# Shaping a minibinder against a TusA family sulfurtransferase

Our target was a sulfurtransferase TusA family protein from an Actinomycetota bacterium.

Target sequence: MSQSSEAEEVVIDARGLVCPHPVIALAQAANRAEPGSRLVLLADDPVATTDVPAWCRMREAQLLEVDRRPDHWRFVVSTTRPEGR

Starting binder sequence: GKKEKLKRFAKILEKYARKILGGEENKDLKKLLISIGKSLVSRATSEKDFYKTIKEYKIELYILFGNSGDDAKEKAELAIKIIREAFEELLKEQ

Predicted complex (target, then binder):
């Protein structure tokens, strides 16, 4: 019997969206993801560089990477696992 | 102009956020609230449009603060209250 592995990385393409929609899309993905999942948000609204870090701190998610690309930002976020991992 | 109104709104919004949410323990909630409120005002084309827009964002705010069963609803309702009151004060200054 074969088992499918779950994707450890979820990409959320929020380019073209303006505040607060990129961080809302990130929050929606975080709510659906397995605890500890790796979420990658792509956003071109510069307000995301303020919204995403604040949301991560408030939600107690880890902001692992913030990468500036030529025409967008890429945020890598890990959600916090429940106690007991 | 609209740029000056946005700056004034941000100051009013910060005042209400500090008064209602307090200090350091809610600093990230205040940052998000200020960012969201400024975006809503900057996109509004009229007073009626602003009230419609803030009503529509209620669900999005619940999503933004959502985890299972904690303070998310209360935080979203408080954020809406603060944005609305700041906007109403801005209108009284006109």
């Amino acid at each position: 019997m074969s088992q499918s592995s779950e994707a450890e990385e979820v990409v959320i393409d929020a380019r073209g969206l303006v505040c607060p929609h990129p961080v809302i899309a990130l929050a929606q993905a975080a709510n659906r993801a397995e605890p500890g999942s790796r979420l990658v948000l792509l956003a071109d609204d510069p307000v995301a560089t303020t919204d995403v870090p604040a949301w991560c701190r408030m939600r107690e998610a880890q902001l692992l990477e913030v990468d500036r690309r030529p025409d967008h930002w890429r945020f890598v976020v890990s959600t916090t696992r429940p106690e007991g991992r | 102009g609209k740029k000056e109104k946005l700056k004034r709104f941000a100051k009013i919004l910060e005042k209400y956020a500090r008064k209602i949410l307090g200090g350091e323990e809610n600093k990230d909630l205040k940052k998000l609230l200020i960012s969201i409120g400024k975006s809503l005002v900057s996109r509004a084309t009229s007073e009626k449009d602003f009230y419609k827009t803030i009503k529509e964002y209620k669900i999005e705010l619940y999503i933004l603060f959502g985890n299972s069963g904690d303070d998310a609803k209360e935080k979203a309702e408080l954020a809406i209250k603060i944005i609305r009151e700041a906007f109403e004060e801005l209108l009284k200054e006109q």

Every structure and every effect on binding described here was predicted by computer, not measured.

## Helix 2 beside the target's Met58

We began in the binder's helix 2 with p.Leu29Ile, and predicted affinity was essentially unchanged. Leucine had rested against the target's Met58, and isoleucine did the same. The two are equally large and differ in where they branch, so either apparently gave the flexible methionine an adequate hydrophobic partner. The starting design remained the incumbent, the best so far and the basis for the next round.

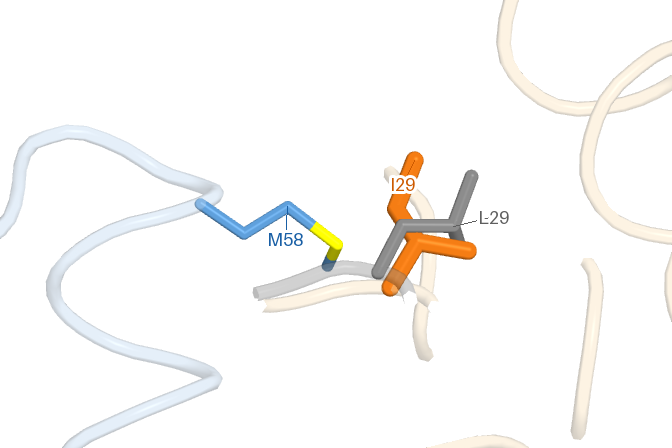
The binder's p.Leu29Ile beside the target's Met58, with the old side chain in gray, the new one in orange and the target in blue. In every panel, a dashed line is a polar contact in that particular model; some don't hold up in repeat predictions, and the text doesn't count them.

## Helix 3 and the loop beyond it

Round two brought p.Glu60Tyr, in helix 3, and predicted affinity was far higher. Glutamate had touched the target's Ile24, while tyrosine reached both Ile24 and its neighbor on the same helix, His21. An aromatic ring plausibly suited that surface better, since it can cover a hydrocarbon side chain and a histidine ring without pulling a charge out of water.

Elsewhere, the backbone of binder Ile63 gained a hydrogen bond to the target's Asn31. The binder also gave up hydrogen bonds, from Arg43 to the backbone of target Cys19 and from Tyr57 to target His21. The Tyr60 design became the incumbent.

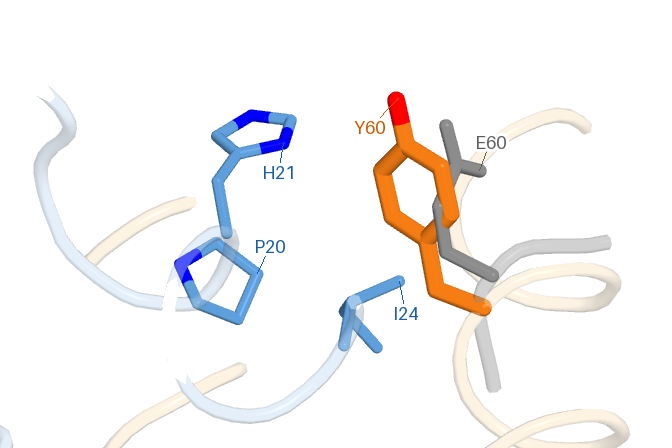
The binder's p.Glu60Tyr with the target's Pro20, His21 and Ile24.

In round three, p.Ile63Thr and p.Lys81Glu together lowered predicted affinity. Binder Ile63 had lain against the target's Ala27 and Gln28. Threonine kept those contacts, but the backbone hydrogen bond to target Asn31 disappeared. Position 81, over in helix 4, had no lasting contact with the target as either residue. That made the smaller, more polar threonine the likelier cause, although the charge reversal could not be excluded. Neither mutation was kept.

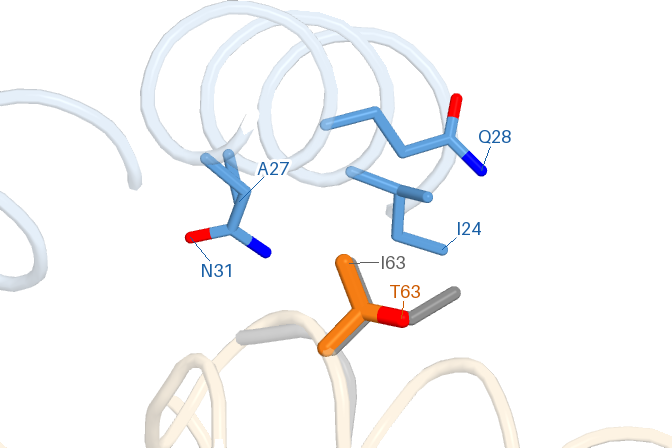
The binder's p.Ile63Thr among the target's Ile24, Ala27, Gln28 and Asn31.

Round four paired p.Ile63Thr with p.Leu64Ile, and predicted affinity again came out lower. Position 63 lost its bond to target Asn31 as before. Binder Leu64 had nestled among the target's Val23, Ile24 and Trp55, with backbone hydrogen bonds to Trp55 and Arg59. Isoleucine lost the packing against that tryptophan and the bond to that arginine. Meanwhile, target His21 changed partners, from the binder's Tyr60 to its Tyr57.

Threonine was common to both setbacks, which suggested that it fitted poorly, but the effect of Ile64 could not be separated out. The incumbent stayed.

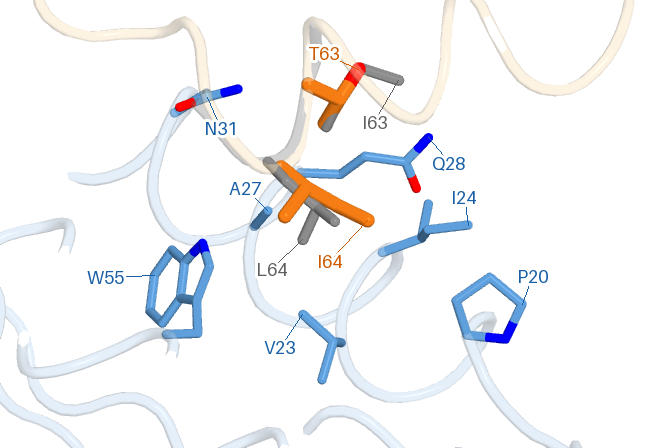
The binder's p.Ile63Thr and p.Leu64Ile facing the target's Val23, Ile24, Ala27, Gln28, Asn31 and Trp55.

With p.Ile59Asp and p.Asn67Gly in round five, predicted affinity was higher. The mutated residues' own contacts did not explain it. Position 59, in helix 3, never settled against the target, and position 67, in the following loop, only grazed target Asn31 before and after.

The differences appeared nearby. The backbone of binder Gly66 gained a hydrogen bond to target Asn31, and binder Tyr57 now leaned on target His21 and hydrogen-bonded to it. Glycine may have let the loop adopt a more suitable shape, but neither mutation was tested alone. Both went forward in the new incumbent.

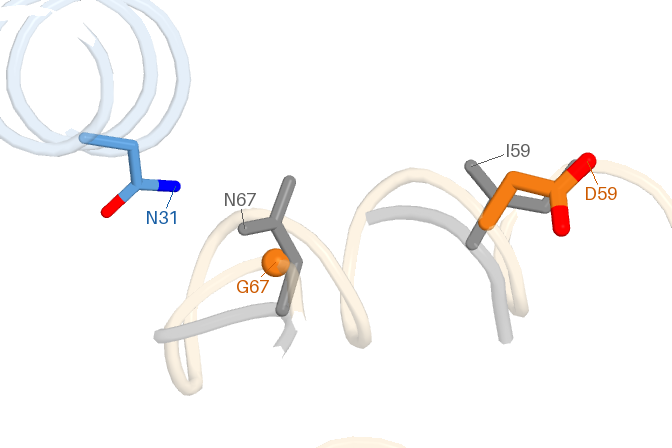
The binder's p.Ile59Asp and p.Asn67Gly, shown with the target's Asn31.

Round six combined p.Ile63Met with p.Phe65Tyr, and predicted affinity was far lower. Methionine still touched the target's Gln28 but lost both Ala27 and the backbone bond to Asn31. Tyrosine sat against target Met58, as phenylalanine had. The binder also lost Gly66's bond to target Asn31 and Tyr57's packing against target His21. A flexible methionine may have seated this end of the helix less well, or the added hydroxyl may have been hard to accommodate. The pair was dropped.

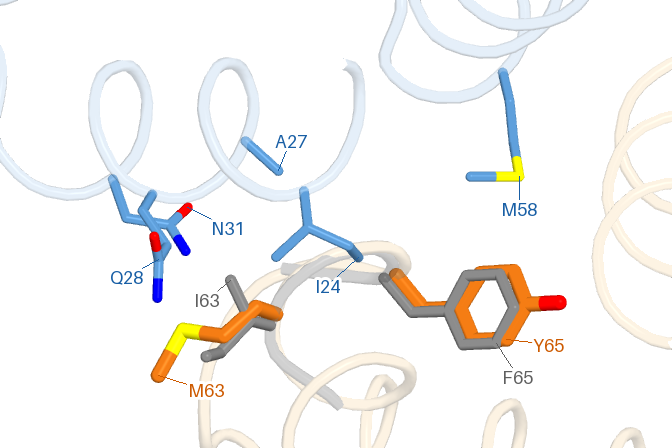
The binder's p.Ile63Met and p.Phe65Tyr near the target's Ala27, Gln28, Asn31 and Met58.

Next came p.Tyr57Leu with p.Tyr60Ile, which sharply lowered predicted affinity in round seven. Binder Tyr57 had covered the target's Pro20 and His21 and hydrogen-bonded to the histidine, whereas leucine made no persistent contact. At position 60, isoleucine held on to target Ile24 but lost His21. Binder Arg43 recovered its bond to the backbone of target Cys19, while binder Gly66 lost its bond to target Asn31. The shorter side chains probably could not span the surface that the rings had covered. Both tyrosines stayed.

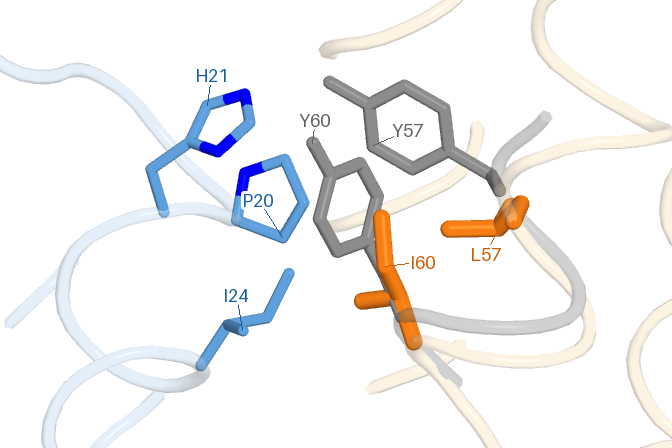
The binder's p.Tyr57Leu and p.Tyr60Ile opposite the target's Pro20, His21 and Ile24.

Round eight, p.Ile63Ala with p.Leu64Trp, also gave a far lower predicted affinity. Alanine preserved the backbone bond to target Asn31 but no longer reached the target's Ala27 or Gln28. Tryptophan touched the target's Val23 and Trp55 and added a backbone bond to Arg59, yet it lost Ile24. Farther away, binder Ser39 stopped packing against target Cys19, and binder Tyr57 let go of target His21. Shrinking one side chain while enlarging its neighbor may have shifted how the binder sat. The incumbent was unchanged.

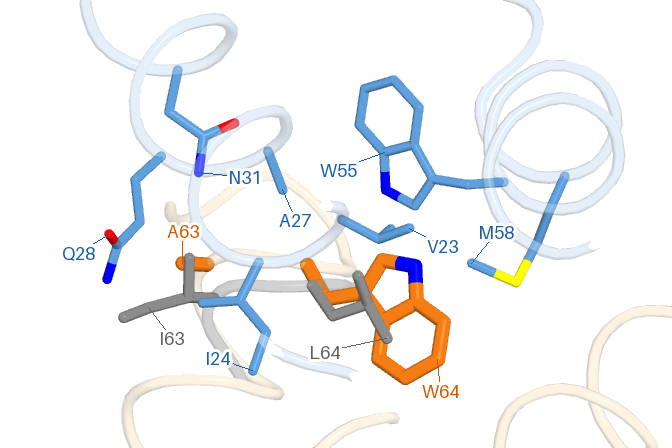
The binder's p.Ile63Ala and p.Leu64Trp with the target's Val23, Ile24, Ala27, Gln28 and Trp55.

In round nine, the same positions received p.Ile63Leu and p.Leu64Phe, and predicted affinity was much lower. Leucine kept the target's Gln28 and the bond to Asn31 but lost Ala27. Phenylalanine traded target Ile24 for Met58, and binder Arg43 gained a hydrogen bond to target His21.

Both aromatic replacements at 64 had now lost target Ile24, and methionine, alanine and leucine at 63 had all lost target Ala27. Shape seemed to matter beyond hydrophobicity, though paired mutations left each position's share unknown. Neither mutation was carried forward.

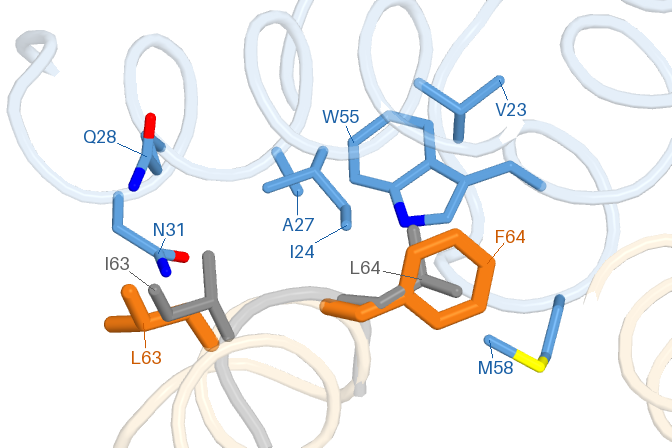
The binder's p.Ile63Leu and p.Leu64Phe with the target's Val23, Ile24, Ala27, Gln28, Trp55 and Met58.

## The target's Cys19 loop

Round ten took us to helix 2 with p.Ser39Gly, which lowered predicted affinity. Serine had rested against the target's Cys19 and hydrogen-bonded to its backbone. Glycine, with no side chain, did neither, and a new hydrogen bond from binder Arg43 to target His21 evidently did not compensate. Loops often leave backbone polar groups available, and a small hydroxyl probably made a good partner for this one. Ser39 was retained.

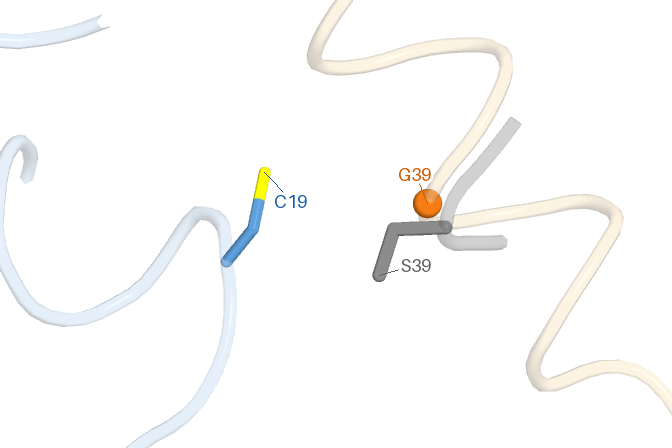
The binder's p.Ser39Gly next to the target's Cys19.

## Around the target's Trp55 and Met58

Round eleven joined p.Leu29Val to p.Leu64Ile, and predicted affinity was higher. Valine maintained the contact with target Met58. Isoleucine kept target Ile24 and the backbone bond to Trp55, but stopped packing against the target's Val23 and Trp55. Around it, binder Tyr60 gained target Pro20 and binder Ile63 gained target Ile24, while the binder's Ile36 and Tyr57 lost the target's Pro20 and His21, respectively.

Helix 3 may have settled more favorably around target Ile24, but these mixed changes offered no clear explanation. Ile64 had also been part of the setback in round four, with a different partner and background, so the credit belonged to the pair. Both mutations entered the incumbent.

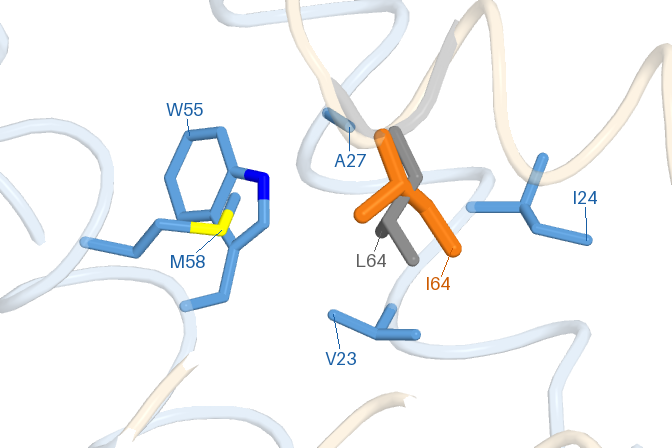
The binder's p.Leu64Ile among the target's Val23, Ile24, Ala27, Trp55 and Met58.

In round twelve, p.Phe65Arg left predicted affinity far lower. In this incumbent, Phe65, at the end of helix 3, lay against target Met58 and made a backbone hydrogen bond to target Arg59. Arginine still touched the methionine but lost the bond. Binder Gly66 also parted from target Asn31, and binder Ile63 from target Ile24.

New contacts, from binder Ile64 to the target's Trp55 and Met58 and from binder Arg43 to target Cys19, did not make up the difference. A positive charge probably sat poorly beside a methionine and near another arginine. The mutation was discarded.

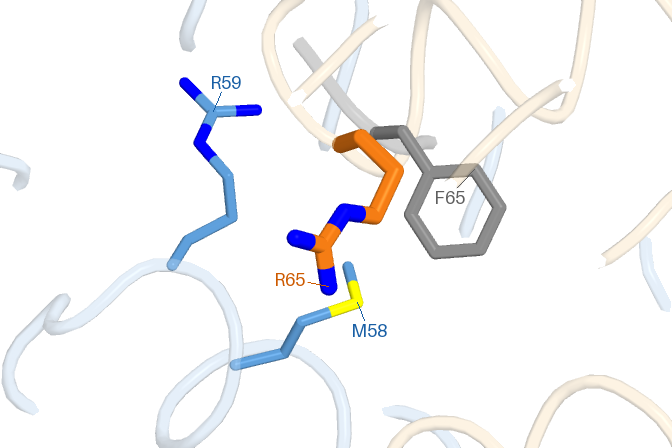
The binder's p.Phe65Arg beside the target's Met58 and Arg59.

Round thirteen tried p.Phe65Leu, and predicted affinity was lower, though less drastically than with arginine. Leucine also kept target Met58, and again the backbone bonds from binder position 65 to target Arg59 and from binder Gly66 to target Asn31 were lost. Staying hydrophobic seemed to soften the loss, while the phenyl ring's shape may have been what positioned the nearby backbone. Phe65 remained.

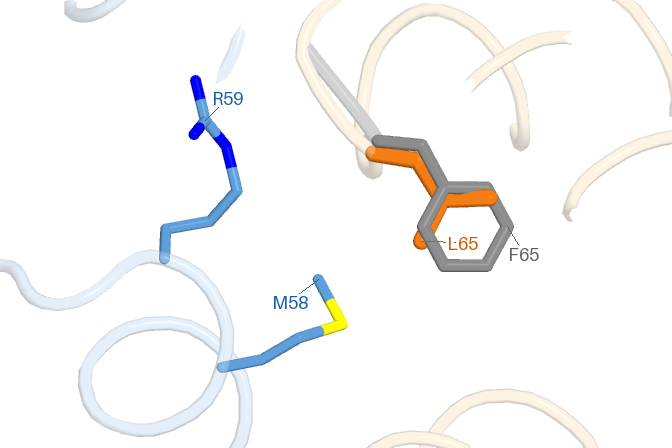
The binder's p.Phe65Leu beside the target's Met58 and Arg59.

## The target's Arg57 and the binder's loop

With p.Asp28Trp and p.Gly67Leu in round fourteen, predicted affinity was far lower. Binder Asp28, in helix 2, had touched the target's Ala54 and Arg57 and formed a salt bridge with the arginine. Tryptophan touched both and added target Met58, but it could not pair with the charge.

In the loop, leucine lost even the glancing contact with target Asn31, and the binder's Phe65 and Gly66 lost their backbone bonds to the target. Binder Lys31 was no longer close to the similarly charged target Arg57, but any relief was apparently outweighed. The incumbent held.

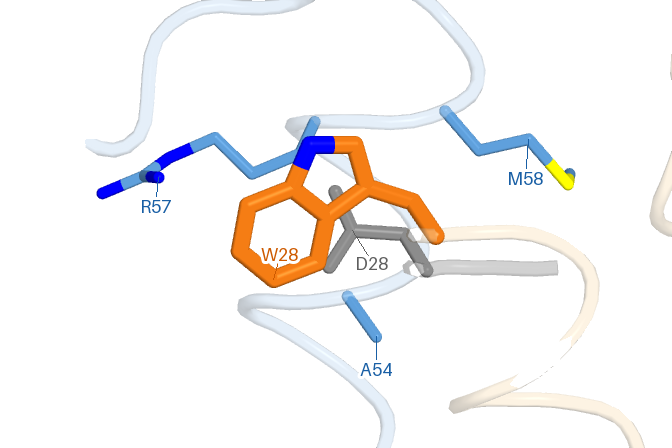
The binder's p.Asp28Trp with the target's Ala54, Arg57 and Met58.

Round fifteen placed p.Asp28Gln and p.Gly67Ser at those sites, and predicted affinity was again much lower. Neutral glutamine reached the same target residues as tryptophan and likewise lacked the salt bridge. Serine made no stable contact. The binder's Ile63 and Gly66 lost their bonds to target Asn31, and Gly66 replaced Phe65 as the backbone partner of target Arg59.

Both rounds had removed a negative charge and a loop glycine together, so either loss, or both, could have been responsible. Asp28 and Gly67 stayed.

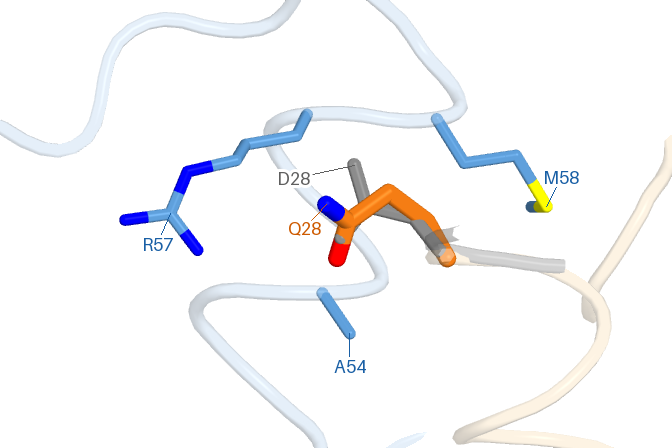
The binder's p.Asp28Gln with the target's Ala54, Arg57 and Met58.

## Helix 2 at the target's Cys19 and Pro20

Round sixteen introduced p.Ser39Val and gave a lower predicted affinity. Valine still touched the target's Cys19 but had no hydroxyl to bond with its backbone, and renewed contact between binder Ile36 and target Pro20 did not offset the change. Glycine and valine had each lost the same hydrogen bond, suggesting that contact alone was not enough here. Serine kept its place.

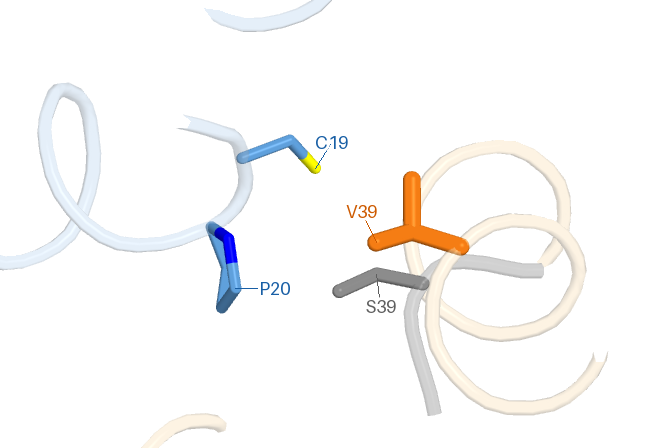
The binder's p.Ser39Val near the target's Cys19 and Pro20.

## The interface as a whole

The best design was the incumbent from round eleven, carrying p.Leu29Val, p.Ile59Asp, p.Glu60Tyr, p.Leu64Ile and p.Asn67Gly. Its predicted affinity was far higher than that of the starting binder, and its interface was modelled with confidence.

Final binder sequence: GKKEKLKRFAKILEKYARKILGGEENKDVKKLLISIGKSLVSRATSEKDFYKTIKEYKDYLYIIFGGSGDDAKEKAELAIKIIREAFEELLKEQ

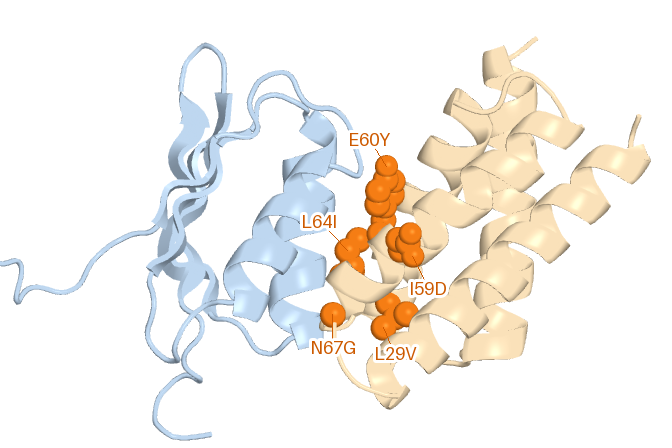
The whole final complex, with the target in pale blue, the binder in pale orange and the side chains that differ from the start as orange spheres.

So what did this target want from a binder? Along helix 3, the predictions favored tyrosines at 57 and 60 over the target's Pro20, His21 and Ile24, with Tyr60 the only gain traced to a single mutation. They favored isoleucine at 63 against target Ala27 and Gln28, a medium-sized aliphatic residue at 64, and phenylalanine at 65 against target Met58. Glycine at 67, introduced alongside Asp59, accompanied a loop whose backbone could bond to target Asn31.

Along helix 2, they favored serine at 39 for the backbone of target Cys19, an aliphatic residue at 29 for target Met58 and, on the evidence of paired mutations, aspartate at 28 for target Arg57. The binder's Leu32 and Ser35 also met the target around Asp51, but were never varied.

The predictions argued against removing the hydroxyl at 39 or the ring at 65. Less directly, they argued against aromatic bulk at 64, other shapes at 63, shorter side chains at 57 and 60, and giving up the Asp28 salt bridge together with the loop glycine.